# Fitting a nanobody to a charged loop surface on a DUF5615 protein

This site on a DUF5615 domain-containing protein posed a problem of mixed chemistry. A few hydrophobic loop residues lay among acidic, basic and amide side chains, so a binder had to cover the greasy spots while accommodating the polar groups around them.

Target sequence: MRFLIDADLPYSLADILSRYGHEAIRVRDTLGSATDEEVFDYANRNECIVVTRDLGFAEDFMKKRGFGLLLVRLPYYFTANRIKKIFVEFLKEVNINELVNSITVLELGRYRIKKLLTP

Starting nanobody (VHH) sequence: QVQLVESGGGLVQAGGSLRLSCAASGYTDSIFGMGWYRQAPGKERELVAGIFIRSGTTYYADSVKGRFTISRDNAKNTVYLQMNSLKPEDTAVYYCAARTTGYSPAEYWGQGTQVTVSS

In silico complex, binder last:
Amino acid sequence: MRFLIDADLPYSLADILSRYGHEAIRVRDTLGSATDEEVFDYANRNECIVVTRDLGFAEDFMKKRGFGLLLVRLPYYFTANRIKKIFVEFLKEVNINELVNSITVLELGRYRIKKLLTP
Amino acid sequence: QVQLVESGGGLVQAGGSLRLSCAASGYTDSIFGMGWYRQAPGKERELVAGIFIRSGTTYYADSVKGRFTISRDNAKNTVYLQMNSLKPEDTAVYYCAARTTGYSPAEYWGQGTQVTVSS
């Protein structure tokens, strides 16, 4: 599975995804200071799950659709290490194929998957 | 412009099989995903199955998992839906859909093909 990680998330999330056998692309490394449109277009052309904290991006994704979205809804004061631990537990529990054609919300102690079942 | 033409619908006994085809023509280079939706009388159109064109990654509605298979002909702009173990509740008009990527993504629909499953 391929992931596109927003610039405001810990860099170590890419390393974790790679350890689980996924391809992880960081927005900053590939797109620099990209607009939301540029991130969306890149993700769809390259079939990436977008990993973001941006609720506005998630709202646009529900309208425009795409390959998949993982919305990280954790307190912004969490350390990178704490976010990393939560992300590792998520990857152990989730069926990664459920991230396709869906919006998944990662919260403290749980995740929720909204499958995009209507046009 | 993209045109989609479905074929393969018909009347079948419960437990039987059908194979639907959807041929895409026109400006197909921008298509990033194709899929099948269905609409029974008095109900909203709902996802059946989809496929992302670049990787061939597939996704399914829970109601058809294990019974239906979406596939793509690599040499043609054609997707297929193999429907096995058909049930009366699968009775619907089946529509092929294609989505483009971009800031203003377009969605294209076929004319639909009737599938009727008798008990």

Every structure and every effect on binding below came from computational prediction, and none was measured. Residues are numbered sequentially along each chain, without an antibody numbering scheme.

In the starting model, the binder's CDR2 lay against target E47, F67 and V100, its CDR3 reached target E37, K64 and R65, and its framework met the target's tail at L117 and P119. Each variant carried one substitution in the binder and was compared with the working design, meaning the best design up to that point.

## Y103F

The Y103F variant, set against the starting design, was predicted to be a stronger binder and became the working design. In CDR3, Y103 had rested against target E37 and made a backbone hydrogen bond with target K64. Phenylalanine, which lacks the hydroxyl, kept no consistent contact in this model.

Elsewhere, binder Y37 gained a hydrogen bond to target R65 and binder F32 reached target N44, while some other packing was lost. The benefit may have come from a resettling of the interface, since the local contacts did not explain it.

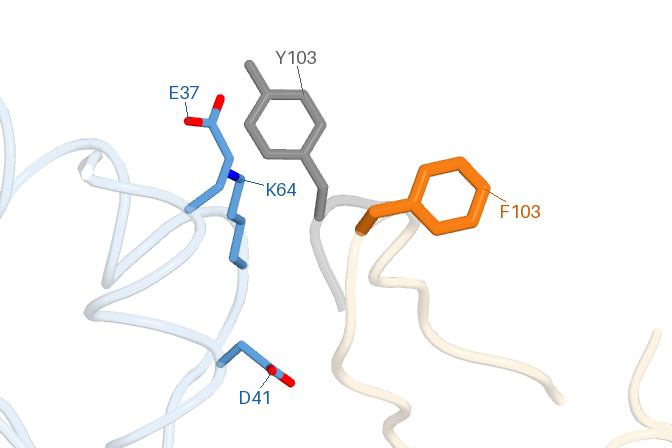
Y103F near target E37, D41 and K64, with the old side chain in gray, the new one in orange and target residues in blue. The close-ups each come from a single predicted structure, whose polar contacts are dashed; some don't hold up in repeat predictions, and the text doesn't count them.

## R99D

Upon R99D, the complex was predicted to form far less readily. This CDR3 arginine sat close to target R65, so an acid might have been expected to turn repulsion into attraction. However, R99 also lay against that residue and hydrogen-bonded to its backbone and to target N101. With aspartate, the binder could not be placed reliably. The arginine's reach and hydrogen-bond donors probably outweighed the cost of a neighboring positive charge.

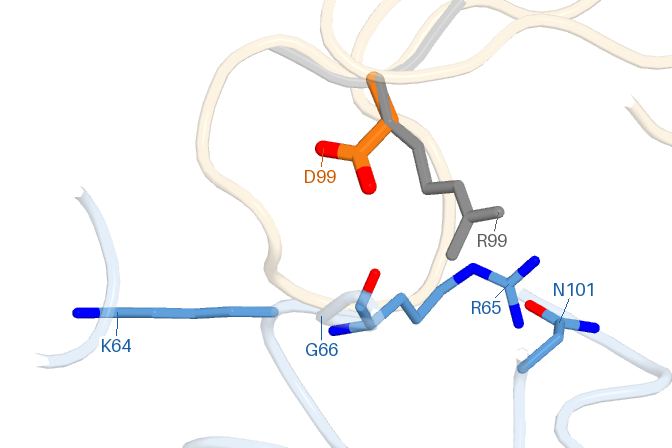
R99D overlaid on the working design's pose, beside target K64, R65, G66 and N101.

## G102Y

With G102Y, predicted affinity fell far below that of the working design. G102 in CDR3 had made a backbone hydrogen bond with target D41, whereas the tyrosine variant had no dependable binding geometry. Where the main chain came this close to the target helix, there was probably no room for a ring, or the loop needed glycine's flexibility.

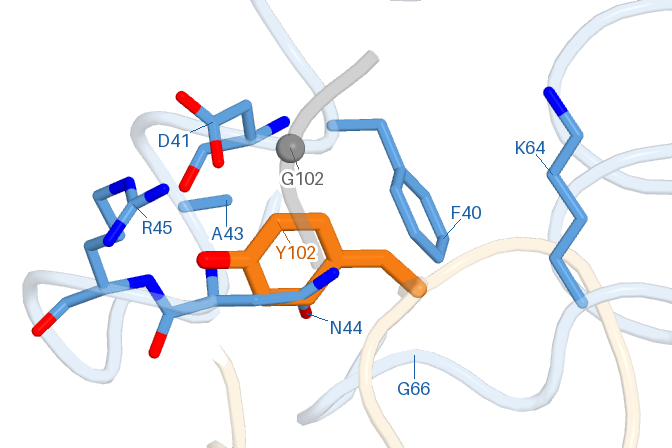
G102Y overlaid on the working design's pose, with nearby target residues including F40, D41, N44 and R45.

## S55F

The S55F variant was modelled as a stronger binder than the working design and was carried forward with Y103F. Serine at this CDR2 position had hydrogen-bonded to target E47. Phenylalanine gave up the side-chain bond, kept the backbone one, and spread across target R2, N46 and E47. Binder T57 meanwhile picked up hydrogen bonds to target E47 and contact with target F67.

Polar side chains also offer carbon surface to pack against. The ring plausibly used that surface while the nearby threonine took over the hydrogen bonding.

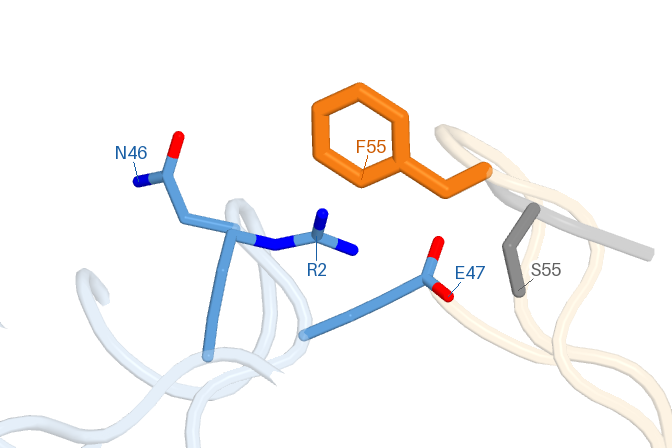
S55F beside target R2, N46 and E47.

## R99D revisited

When R99D was made in the updated working design, the modelled complex again formed far less readily. Binder R99 had still been hydrogen-bonded to the backbone of target R65, and aspartate again left no trustworthy arrangement of the two chains. The gain in CDR2 evidently could not compensate.

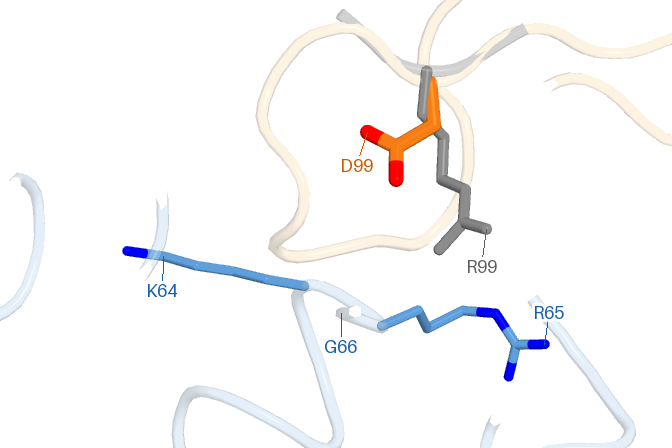
R99D superimposed on the working design's pose, near target K64, R65 and G66.

## F52K

Computed affinity dropped sharply with F52K. In CDR2, F52 had nestled against target E47 and F67, and the lysine variant found no well-defined position on the target. Although lysine could in principle pair with the glutamate, a flexible charged chain was probably a poor replacement for a ring beside target F67.

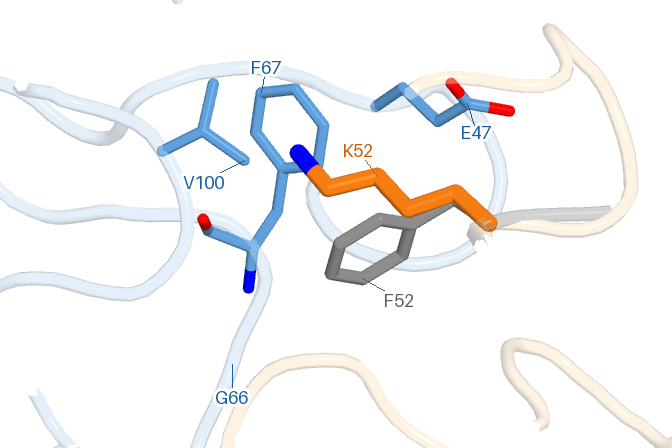
F52K overlaid on the working design's pose, among target E47, G66, F67 and V100.

## F55D

The F55D variant was predicted to be a much weaker binder than the working design. The binder's ring had covered target R2, N46 and E47, and with aspartate no convincing complex emerged. A likely reason was that the substitution both removed packing surface and put a negative charge next to target E47.

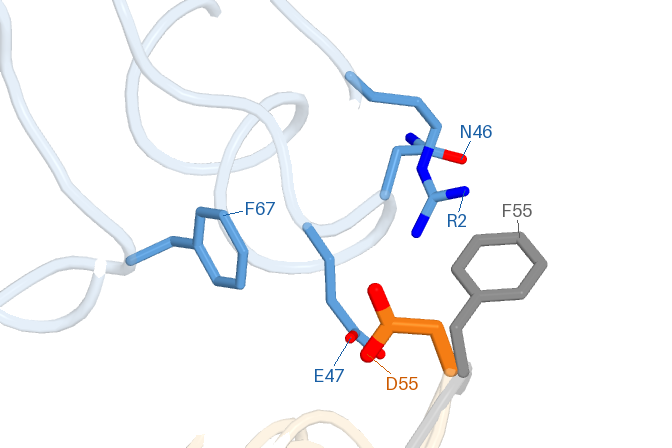
F55D superimposed on the working design's pose, next to target R2, N46, E47 and F67.

## P105N

Upon P105N, the complex was expected to form about as readily as before, so proline stayed. This CDR3 proline had only grazed target E37, while asparagine leaned against target K64. The new contact brought no evident benefit, and the proline's rigidity seemed dispensable.

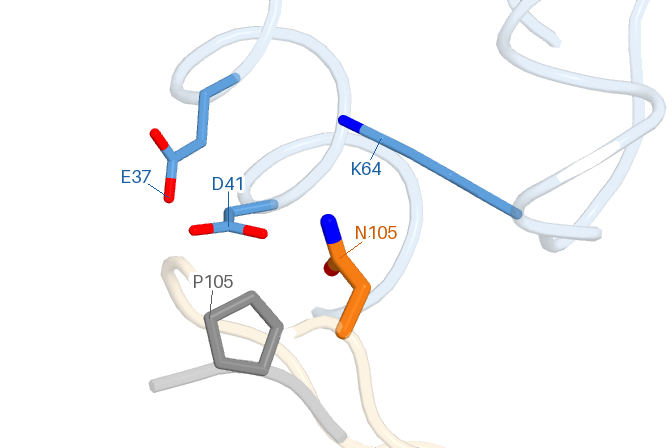
P105N near target E37, D41 and K64.

## R99L

With R99L, predicted affinity was greatly diminished, and the binder's placement became uncertain. Leucine removed the like-charge pairing with target R65 and offered hydrocarbon bulk, but its side chain could not hydrogen-bond to that residue's backbone. This suggested that aspartate's negative charge had not been the whole problem.

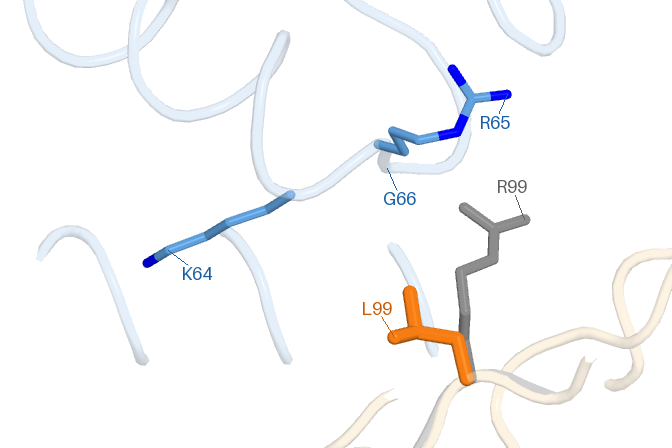
R99L overlaid on the working design's pose, beside target K64, R65 and G66.

## I53T

The I53T variant was computed to be a roughly equivalent binder and was not kept. Both isoleucine and threonine merely brushed target E47. Despite its place in CDR2, this side chain apparently contributed little to the interface and could become smaller and more polar.

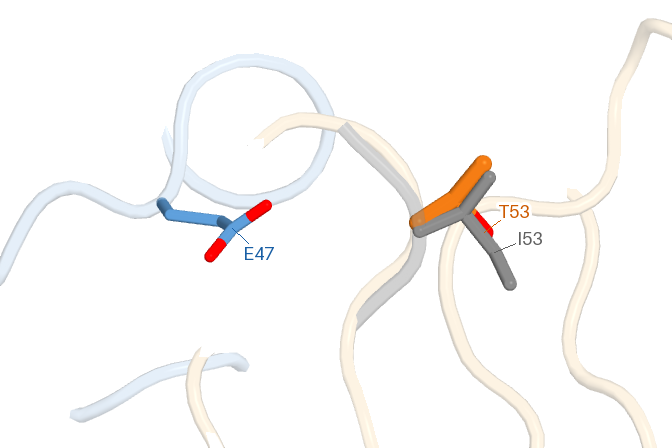
I53T beside target E47.

## R99N

Upon R99N, the complex was predicted to form much less readily, with no reliable binding mode. Asparagine can donate hydrogen bonds, but it is neutral and much shorter than arginine. It probably could not reach the backbone of target R65 as binder R99 had.

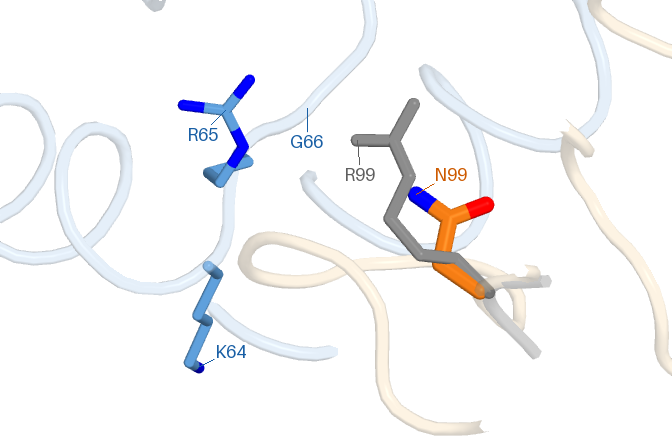
R99N superimposed on the working design's pose, near target K64, R65 and G66.

## Y59F

Predicted affinity was essentially retained with Y59F, and the working design was unchanged. In CDR2, Y59 had contacted target V100 and N101, whereas phenylalanine touched only the latter. Binder F52 picked up target V100, among other small shifts. The tyrosine hydroxyl therefore appeared unimportant.

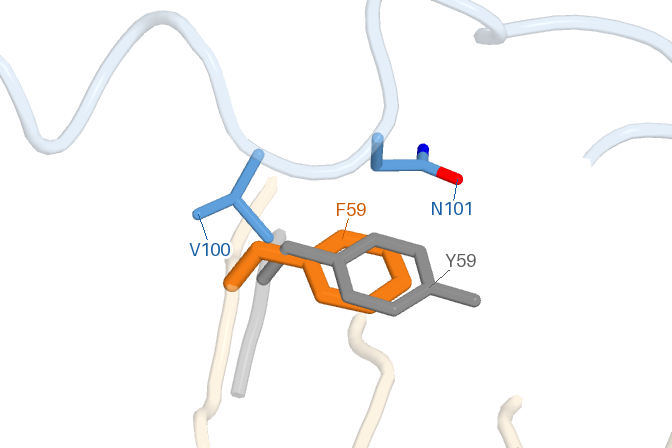
Y59F next to target V100 and N101.

## R54G

The R54G variant was modelled as about equal to the working design and was not adopted. Glycine lost this CDR2 arginine's hydrogen bond to target N46 but preserved the backbone bond with target E47, and binder R99 gained a bond to target N101. The main chain seemed to matter more here than the side chain.

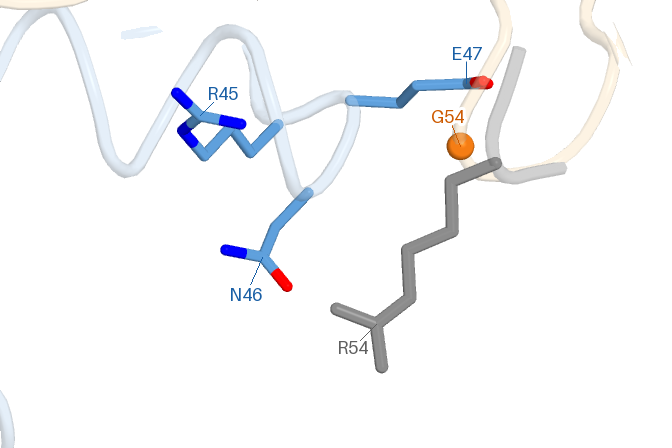
R54G beside target R45, N46 and E47.

## R99Y

Upon R99Y, the computed complex formed far less readily. Tyrosine offered size and a hydroxyl donor in place of the arginine that bonded to the backbone of target R65, yet it gave no credible docked structure. A rigid ring presumably could not reproduce the geometry of a flexible chain tipped with a guanidinium group.

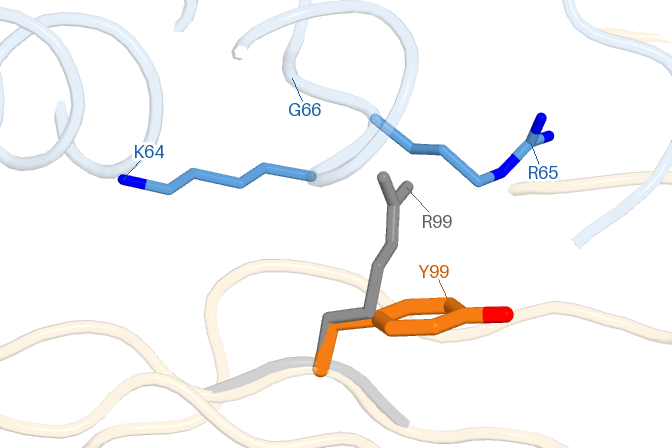
R99Y overlaid on the working design's pose, beside target K64, R65 and G66.

## Y59V

With Y59V, predicted affinity improved, and the substitution joined the working design. Valine kept the tyrosine's contact with target V100 and let go of target N101. Binder F32 gained packing against target G66 and F67, and binder F52 against target V100.

The gain came despite the loss of the framework salt bridges from binder D62 to target K115 and from binder K65 to target E98. Since phenylalanine had made little difference, a smaller side chain may have let the neighboring rings settle better on the hydrophobic patch.

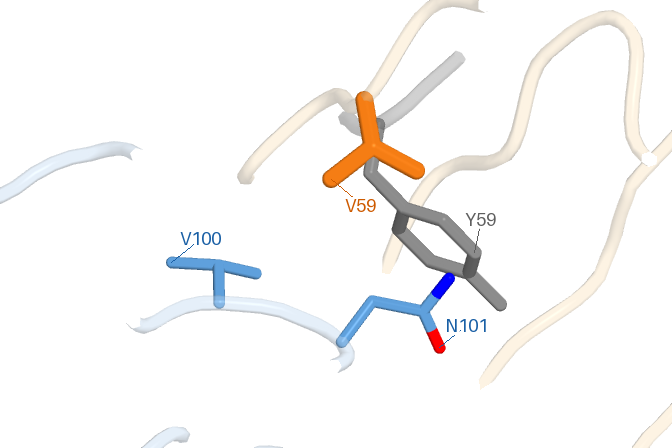
Y59V next to target V100 and N101.

## F55L

The F55L variant, set against the working design, was predicted to be a weaker binder, so phenylalanine stayed. Leucine maintained the packing and backbone hydrogen bond with target E47 but no longer reached target R2 or N46. Binder R54 also came near the like-charged target R2. Hydrophobicity alone seemed insufficient to replace the broad face of the ring.

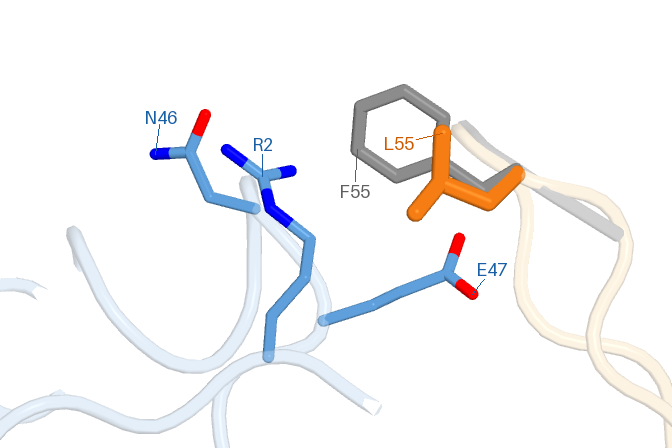
F55L beside target R2, N46 and E47.

## The resulting design

The best design combined Y103F, S55F and Y59V. It was predicted to bind far better than the starting nanobody, with a confidently modelled interface.

Final sequence: QVQLVESGGGLVQAGGSLRLSCAASGYTDSIFGMGWYRQAPGKERELVAGIFIRFGTTVYADSVKGRFTISRDNAKNTVYLQMNSLKPEDTAVYYCAARTTGFSPAEYWGQGTQVTVSS

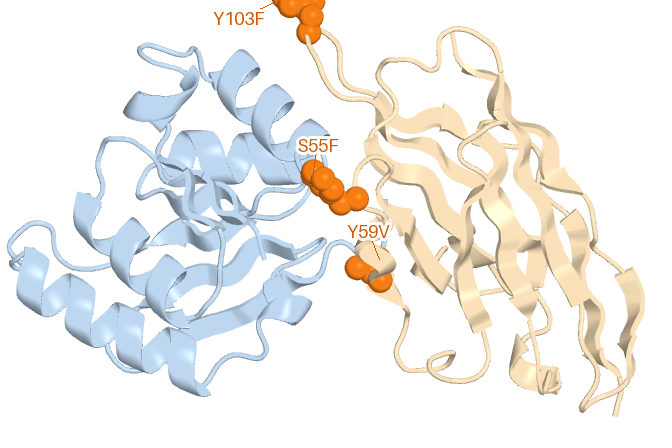
The whole final complex, with the target in pale blue, the binder in pale orange and the Y103F, S55F and Y59V side chains as orange spheres.

## What this target wants from a binder

In CDR2, the predictions favored aromatic rings at binder positions 52 and 55, the first against target E47, F67 and V100 and the second across target R2, N46 and E47. At binder position 59, compact valine on target V100 was preferred to a ring. Hydrogen bonds from binder residues 54, 55 and 57 to target E47 accompanied this packing.

In CDR3, the predictions favored arginine at 99 reaching the backbone of target R65, glycine at 102 beside target D41, and phenylalanine over tyrosine at 103, where the ring met target E37 in the final model. Framework contacts with target L117 and P119 persisted but were never tested directly.

Binder positions 53, 54 and 105 each tolerated the one substitution tried. The models argued against lysine at 52, aspartate or leucine at 55, a bulky residue at 102, and every tested replacement of binder R99, however unfavorable its charge looked beside target R65.